Q: The target is an NlpC/P60 domain-containing protein from Gammaproteobacteria: MIDVSEYIGLPYRVEGRGPDAYDCWGLVRLVYAERLGIALPSHVGYDATLSAHTASLIEQGRPGWRAVADPEPYDVVLLNVAGVPNHIGLVVAPGWMLHTTQQKSACIENYQRVTWRNRVEGFYMYEKSNRKVLS

The starting design is an 83-residue minibinder: NALAKLLVSKIKDAYLAFAASEKTGENFYKYLSEMERNADLFDDEVERVNNAAPLTEAQKKEFKTEADKIEYYFIEIEKLFYQ

Structure prediction before any mutation:
Amino acid sequence: MIDVSEYIGLPYRVEGRGPDAYDCWGLVRLVYAERLGIALPSHVGYDATLSAHTASLIEQGRPGWRAVADPEPYDVVLLNVAGVPNHIGLVVAPGWMLHTTQQKSACIENYQRVTWRNRVEGFYMYEKSNRKVLS
Amino acid sequence: NALAKLLVSKIKDAYLAFAASEKTGENFYKYLSEMERNADLFDDEVERVNNAAPLTEAQKKEFKTEADKIEYYFIEIEKLFYQ
Repeated sequence: MIDVSEYIGLPYRVEGRGPDAYDCWGLVRLVYAERLGIALPSHVGYDATLSAHTASLIEQGRPGWRAVADPEPYDVVLLNVAGVPNHIGLVVAPGWMLHTTQQKSACIENYQRVTWRNRVEGFYMYEKSNRKVLS
Repeated sequence: NALAKLLVSKIKDAYLAFAASEKTGENFYKYLSEMERNADLFDDEVERVNNAAPLTEAQKKEFKTEADKIEYYFIEIEKLFYQ
């Protein structure tokens, strides 16, 4: 739905925040900055190394994010990896996310397929992005 | 459904092969990719059956049981690698 083709193939790096490589959160931050002009928090300890602390930081960061049942482009999908909700993808269309992992450069995957669907913890919209309808 | 169960067994076998191997990123990706391929084929089989006729409650329960096994092995292979 949204065009993210320019991000595909960006290399992964643990705690990567650019400009040359990104982790799962760093990729979301890049897209928000470039497409929406929104600077999301950096969260240095947030990476794909499967920390329960990282998942807890996402949950504690809730004041800026609201859980939604039906994701739309620019929402995020929170995914369980090794049993904990510590991975994030950017929703690009219903059923489809842009994400990156230690073993994959930035790519689009279907989170409704069995590889991911039982590992979806939830979807979250950024509350400041929701106010875009005021313009 | 015999194909769905076969695909789950192939996913289990890939997990066990990783468990028996050196825990390198190369090995992890190799076996994870095999698991992902078979998981995609599992979803294709569920879709094929449902397109031929609406799933019965017994079929839904069986497919959910097998899908839960697939998730279990994805979690476990990741636990082994990321320890």

How does it sit?

A: Binder helix 2 lays Phe28 and Tyr29 against target Gln103, while its Glu36, Asp40, Asp43 and Asp44 form salt bridges with the target's Lys104, Arg113 and Arg117. Helix 3 covers target loops around Ala82 and Asn118. All structures and binding effects here are computed, not measured, and may be mistaken.

Q: What does E78W do? Binder Glu78 touches target Val81 and Ala82, hydrogen-bonds to the Ala82 backbone and pairs with Arg119.

A: It scores below the start and cannot be placed reliably. Tryptophan probably fails to replace the carboxylate's polar bonds.

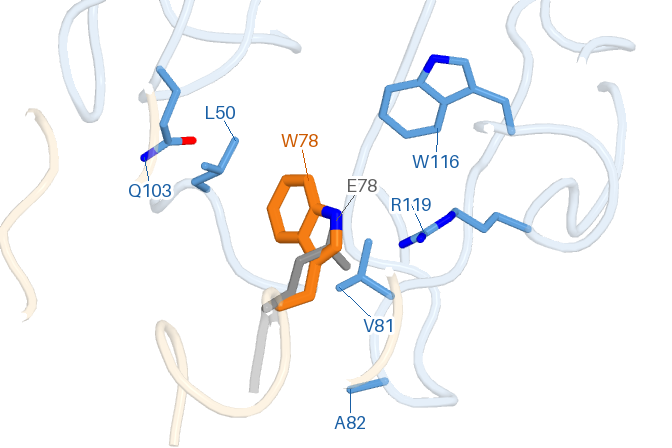
E78W, with the old side chain gray, the new one orange and target residues, including Val81, Ala82 and Arg119, blue. In every panel, a dashed line is a polar contact in that particular model; the description keeps to bonds found in a majority of the models.

Q: And G25L, where helix 2 grazes target Gln103?

A: It scores level with the start, which stays the running best. The leucine's contacts are uncertain.

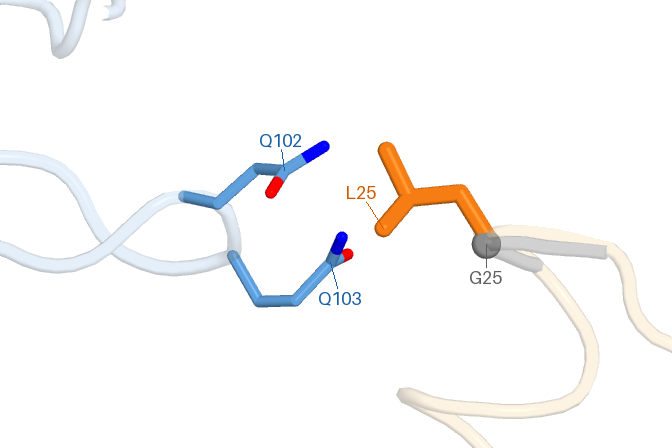
G25L, overlaid on the earlier pose, near target Gln102 and Gln103.

Q: What about D43W with I70M? Both binder residues touch target Val114; Asp43 also bonds to its backbone and pairs with target Arg113 and Arg117.

A: The calculation disfavors the pair and gives no dependable pose. Losing an acid between arginines may be the cost, though neither swap is isolated.

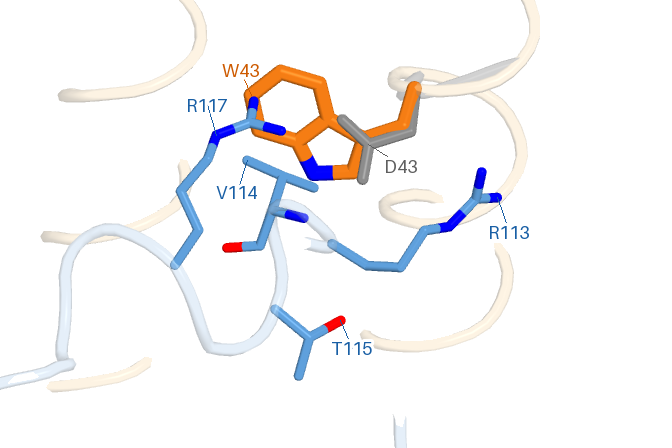
D43W, overlaid on the earlier pose, near target Arg113, Val114 and Arg117.

Q: On helix 3, Phe74 rests on target Thr115. How does F74T fare?

A: It outperforms the start in silico and becomes the running best. Threonine only brushes target Thr115 and Arg119, so the contacts do not explain the gain.

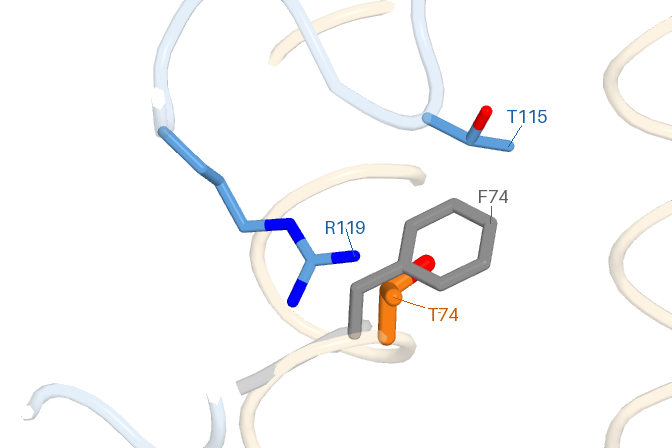
F74T beside target Thr115 and Arg119.

Q: And D43T with Y82N? Binder Asp43 bridges the target arginines, and binder Tyr82 now touches target Val81.

A: This variant scores far below the running best, with no reliable placement. Losing the charge at 43 is again plausible as a cause, but losing the ring at 82 may contribute.

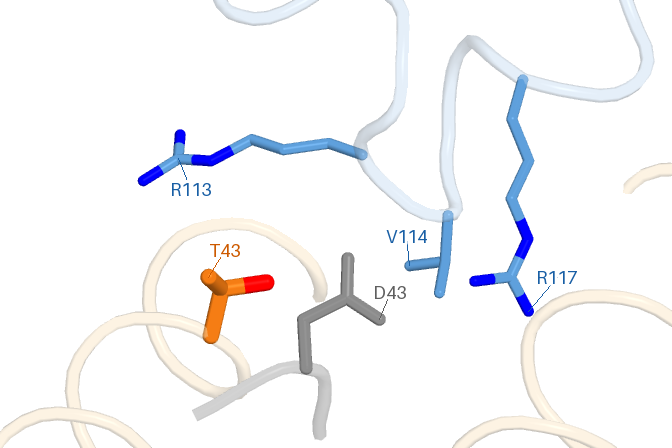
D43T beside target Arg113, Val114 and Arg117.

Q: What of A67D with E71F? On helix 3, Ala67 skims target Val114 and Arg117, and Glu71 hydrogen-bonds to target Asn118.

A: It is expected to be a weaker binder, and its pose is unresolved. Phenylalanine cannot keep that hydrogen bond, although either swap could be responsible.

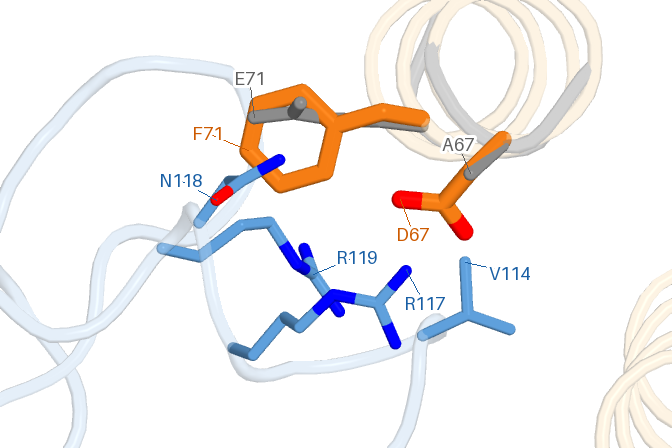
A67D and E71F, overlaid on the earlier pose, near target Val114, Arg117 and Asn118.

Q: How does G25L do with Thr74 in the binder? Gly25 has no steady target contact here.

A: It underperforms the running best by a wide margin in silico. No trustworthy pose shows why, but the swap's effect seems to depend on the rest of the binder.

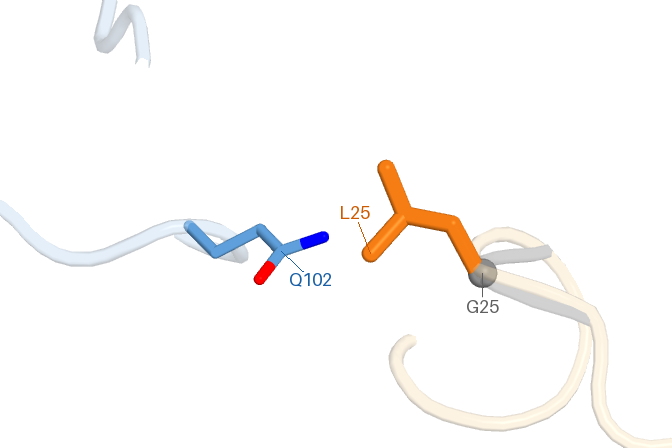
G25L, overlaid on the earlier pose, near target Gln102.

Q: And E71T, replacing the glutamate bonded to target Asn118?

A: The calculation strongly favors it, so the running best now carries F74T and E71T. Thr71 keeps the hydrogen bond and lies against target Asn118 and Arg119. A short polar side chain probably fits this loop more snugly, with less flexibility to lose.

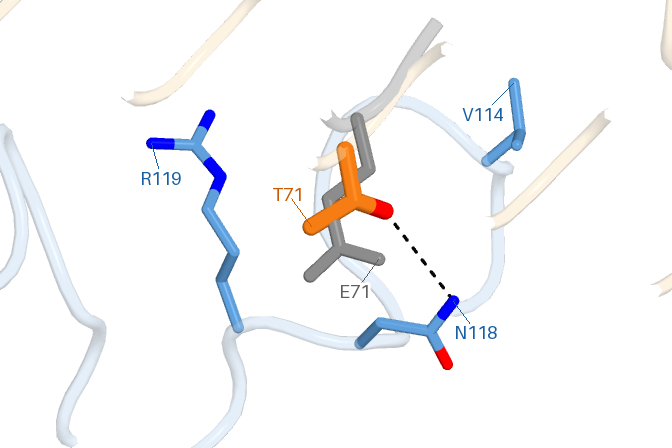
E71T beside target Val114, Asn118 and Arg119.

Q: Binder Tyr82 now touches target Thr49 and Val81. What does Y82L do?

A: It scores about the same and is not kept. Leucine meets target Leu50 instead, and binder Tyr29 loses target Gln103. The ring at 82 appears dispensable.

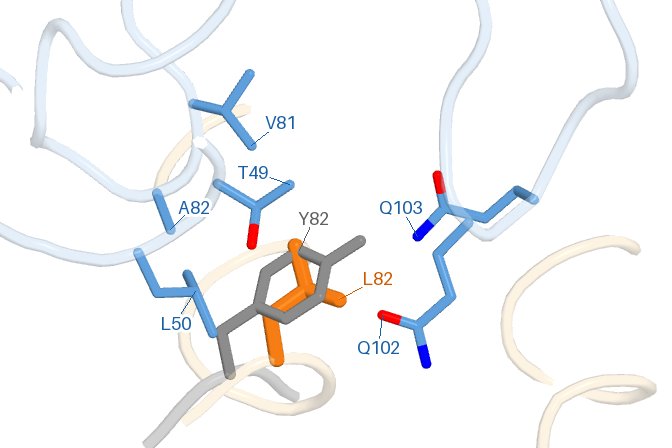
Y82L near target Thr49, Leu50 and Val81.

Q: What about E36D with K79L? Binder Glu36 pairs with target Lys104 near the like-charged Glu109, and binder Lys79 leans on target Ala82.

A: This is expected to be a much weaker binder. Both new residues keep the same partners, so the contacts leave the drop unexplained.

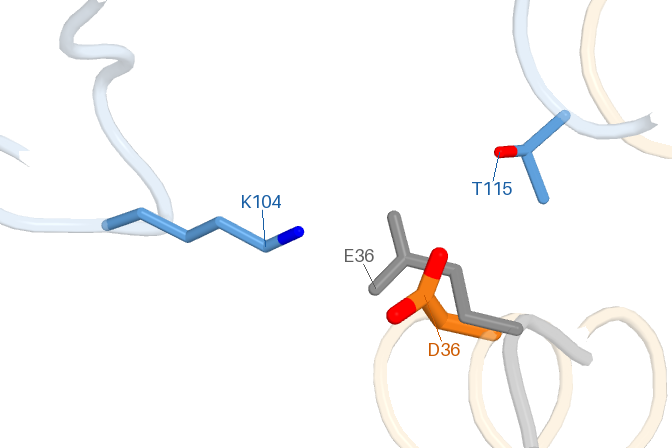
E36D beside target Lys104 and Thr115.

Q: And E78I with K79W? Both old residues touch target Ala82, and Glu78 pairs with target Arg119.

A: The pair is heavily disfavored by the calculation, with no clear pose. Losing Glu78's polar bonds is a likely cause, though the bulky tryptophan may add to it.

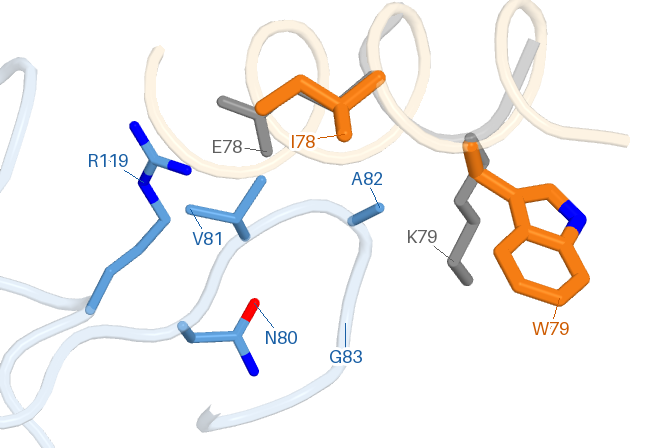
E78I and K79W, overlaid on the earlier pose, near target Val81, Ala82 and Arg119.

Q: On helix 2, Ala39 lightly touches target Val114 and Thr115. How does A39L fare?

A: It scores far below the running best. Its placement is uncertain, but leucine may be too large to fit against this loop.

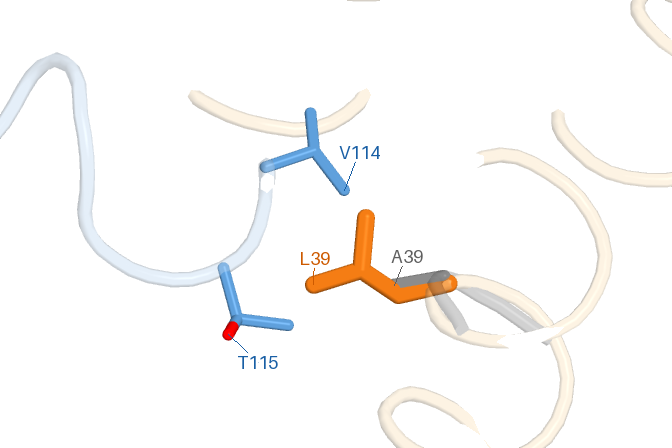
A39L, overlaid on the earlier pose, near target Val114 and Thr115.

Q: What of L3K, on helix 1, where leucine has no lasting target contact?

A: The calculation is indifferent, and the running best stands. Lysine makes no lasting contact either, presumably being too far away.

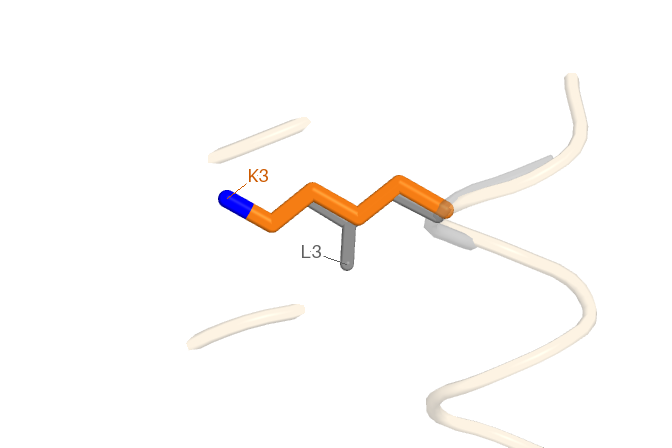
L3K, with no target residue close enough to draw.

Q: Binder Thr74 now rests against target Arg119. What does T74W do?

A: It ties in silico and is not carried forward. Tryptophan reaches both Thr115 and Arg119 on the target, suggesting room for bulk without a clear reward.

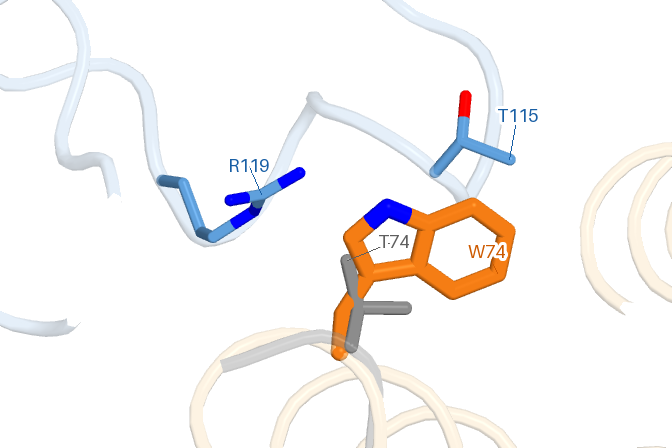
T74W beside target Thr115 and Arg119.

Q: And E78V, replacing the glutamate bonded to target Ala82 and Arg119?

A: It greatly underperforms in silico. The binder adopts a different pose, with Val78 against target Ser5, which suggests that the glutamate helps fix helix 3 at its site.

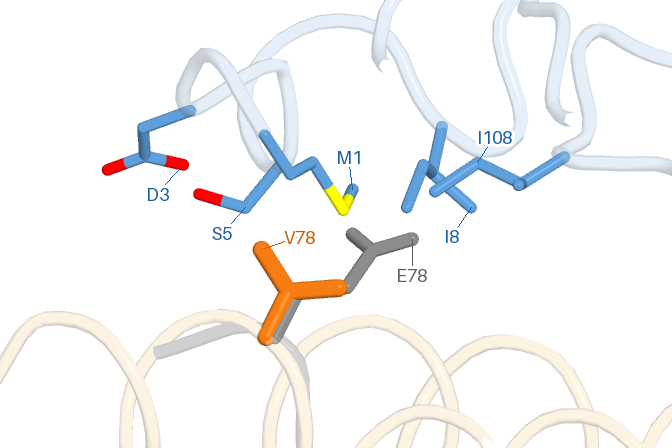
E78V, with the old binder overlaid on the new pose, near target Asp3, Ser5 and Ile8.

Q: What about G25L with T74F? Binder Gly25 has no steady partner, and Thr74 touches target Arg119.

A: This variant scores above the running best and replaces it. Leu25 nestles against target Gln102 and Gln103, binder Leu32 gains contact with Gln103, and Phe74 returns to target Thr115. Wider packing over the glutamines may help, but neither swap can take sole credit: G25L alone is neutral or strongly disfavored in the earlier designs.

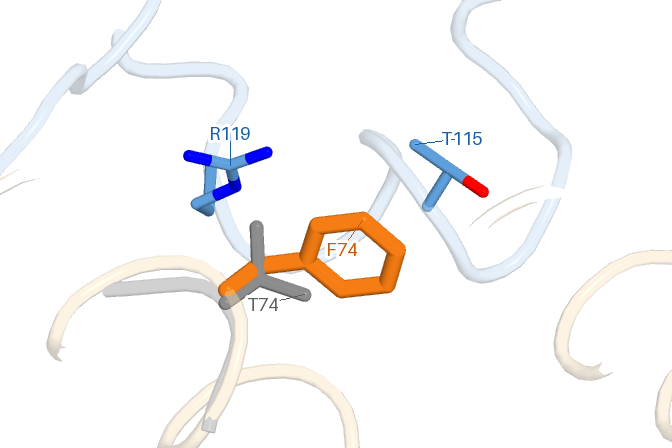
T74F beside target Thr115 and Arg119.

Q: Which design is best overall?

A: That one, which differs from the start only by G25L and E71T. It is expected to be a much stronger binder than the start, and its interface is confidently predicted.

Its sequence is: NALAKLLVSKIKDAYLAFAASEKTLENFYKYLSEMERNADLFDDEVERVNNAAPLTEAQKKEFKTEADKITYYFIEIEKLFYQ

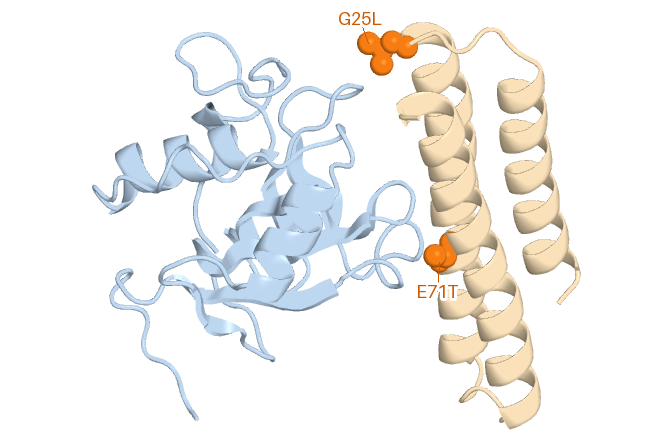
The final complex, with the target pale blue, the binder pale orange and the G25L and E71T side chains as orange spheres.

Q: What does this target want from a binder?

A: The predictions favor acids facing its arginines: binder Glu78 at target Arg119 and the Ala82 backbone and, judging from paired swaps, binder Asp43 at target Arg113 and Arg117. The binder's Glu36, Asp40 and Asp44 supply further salt bridges.

They also favor a short hydrogen-bonding threonine at binder position 71 and a small residue at 39. Hydrophobic side chains on helix 2 cover target Gln102 and Gln103, though leucine at 25 is favored only in combination. Binder position 74 accepts threonine or an aromatic ring depending on context, and 82 accepts tyrosine or leucine.

The predictions argue against hydrophobic replacements at 78, bulk at 39, and the paired swaps that remove Asp43, combine E36D with K79L, or combine A67D with E71F.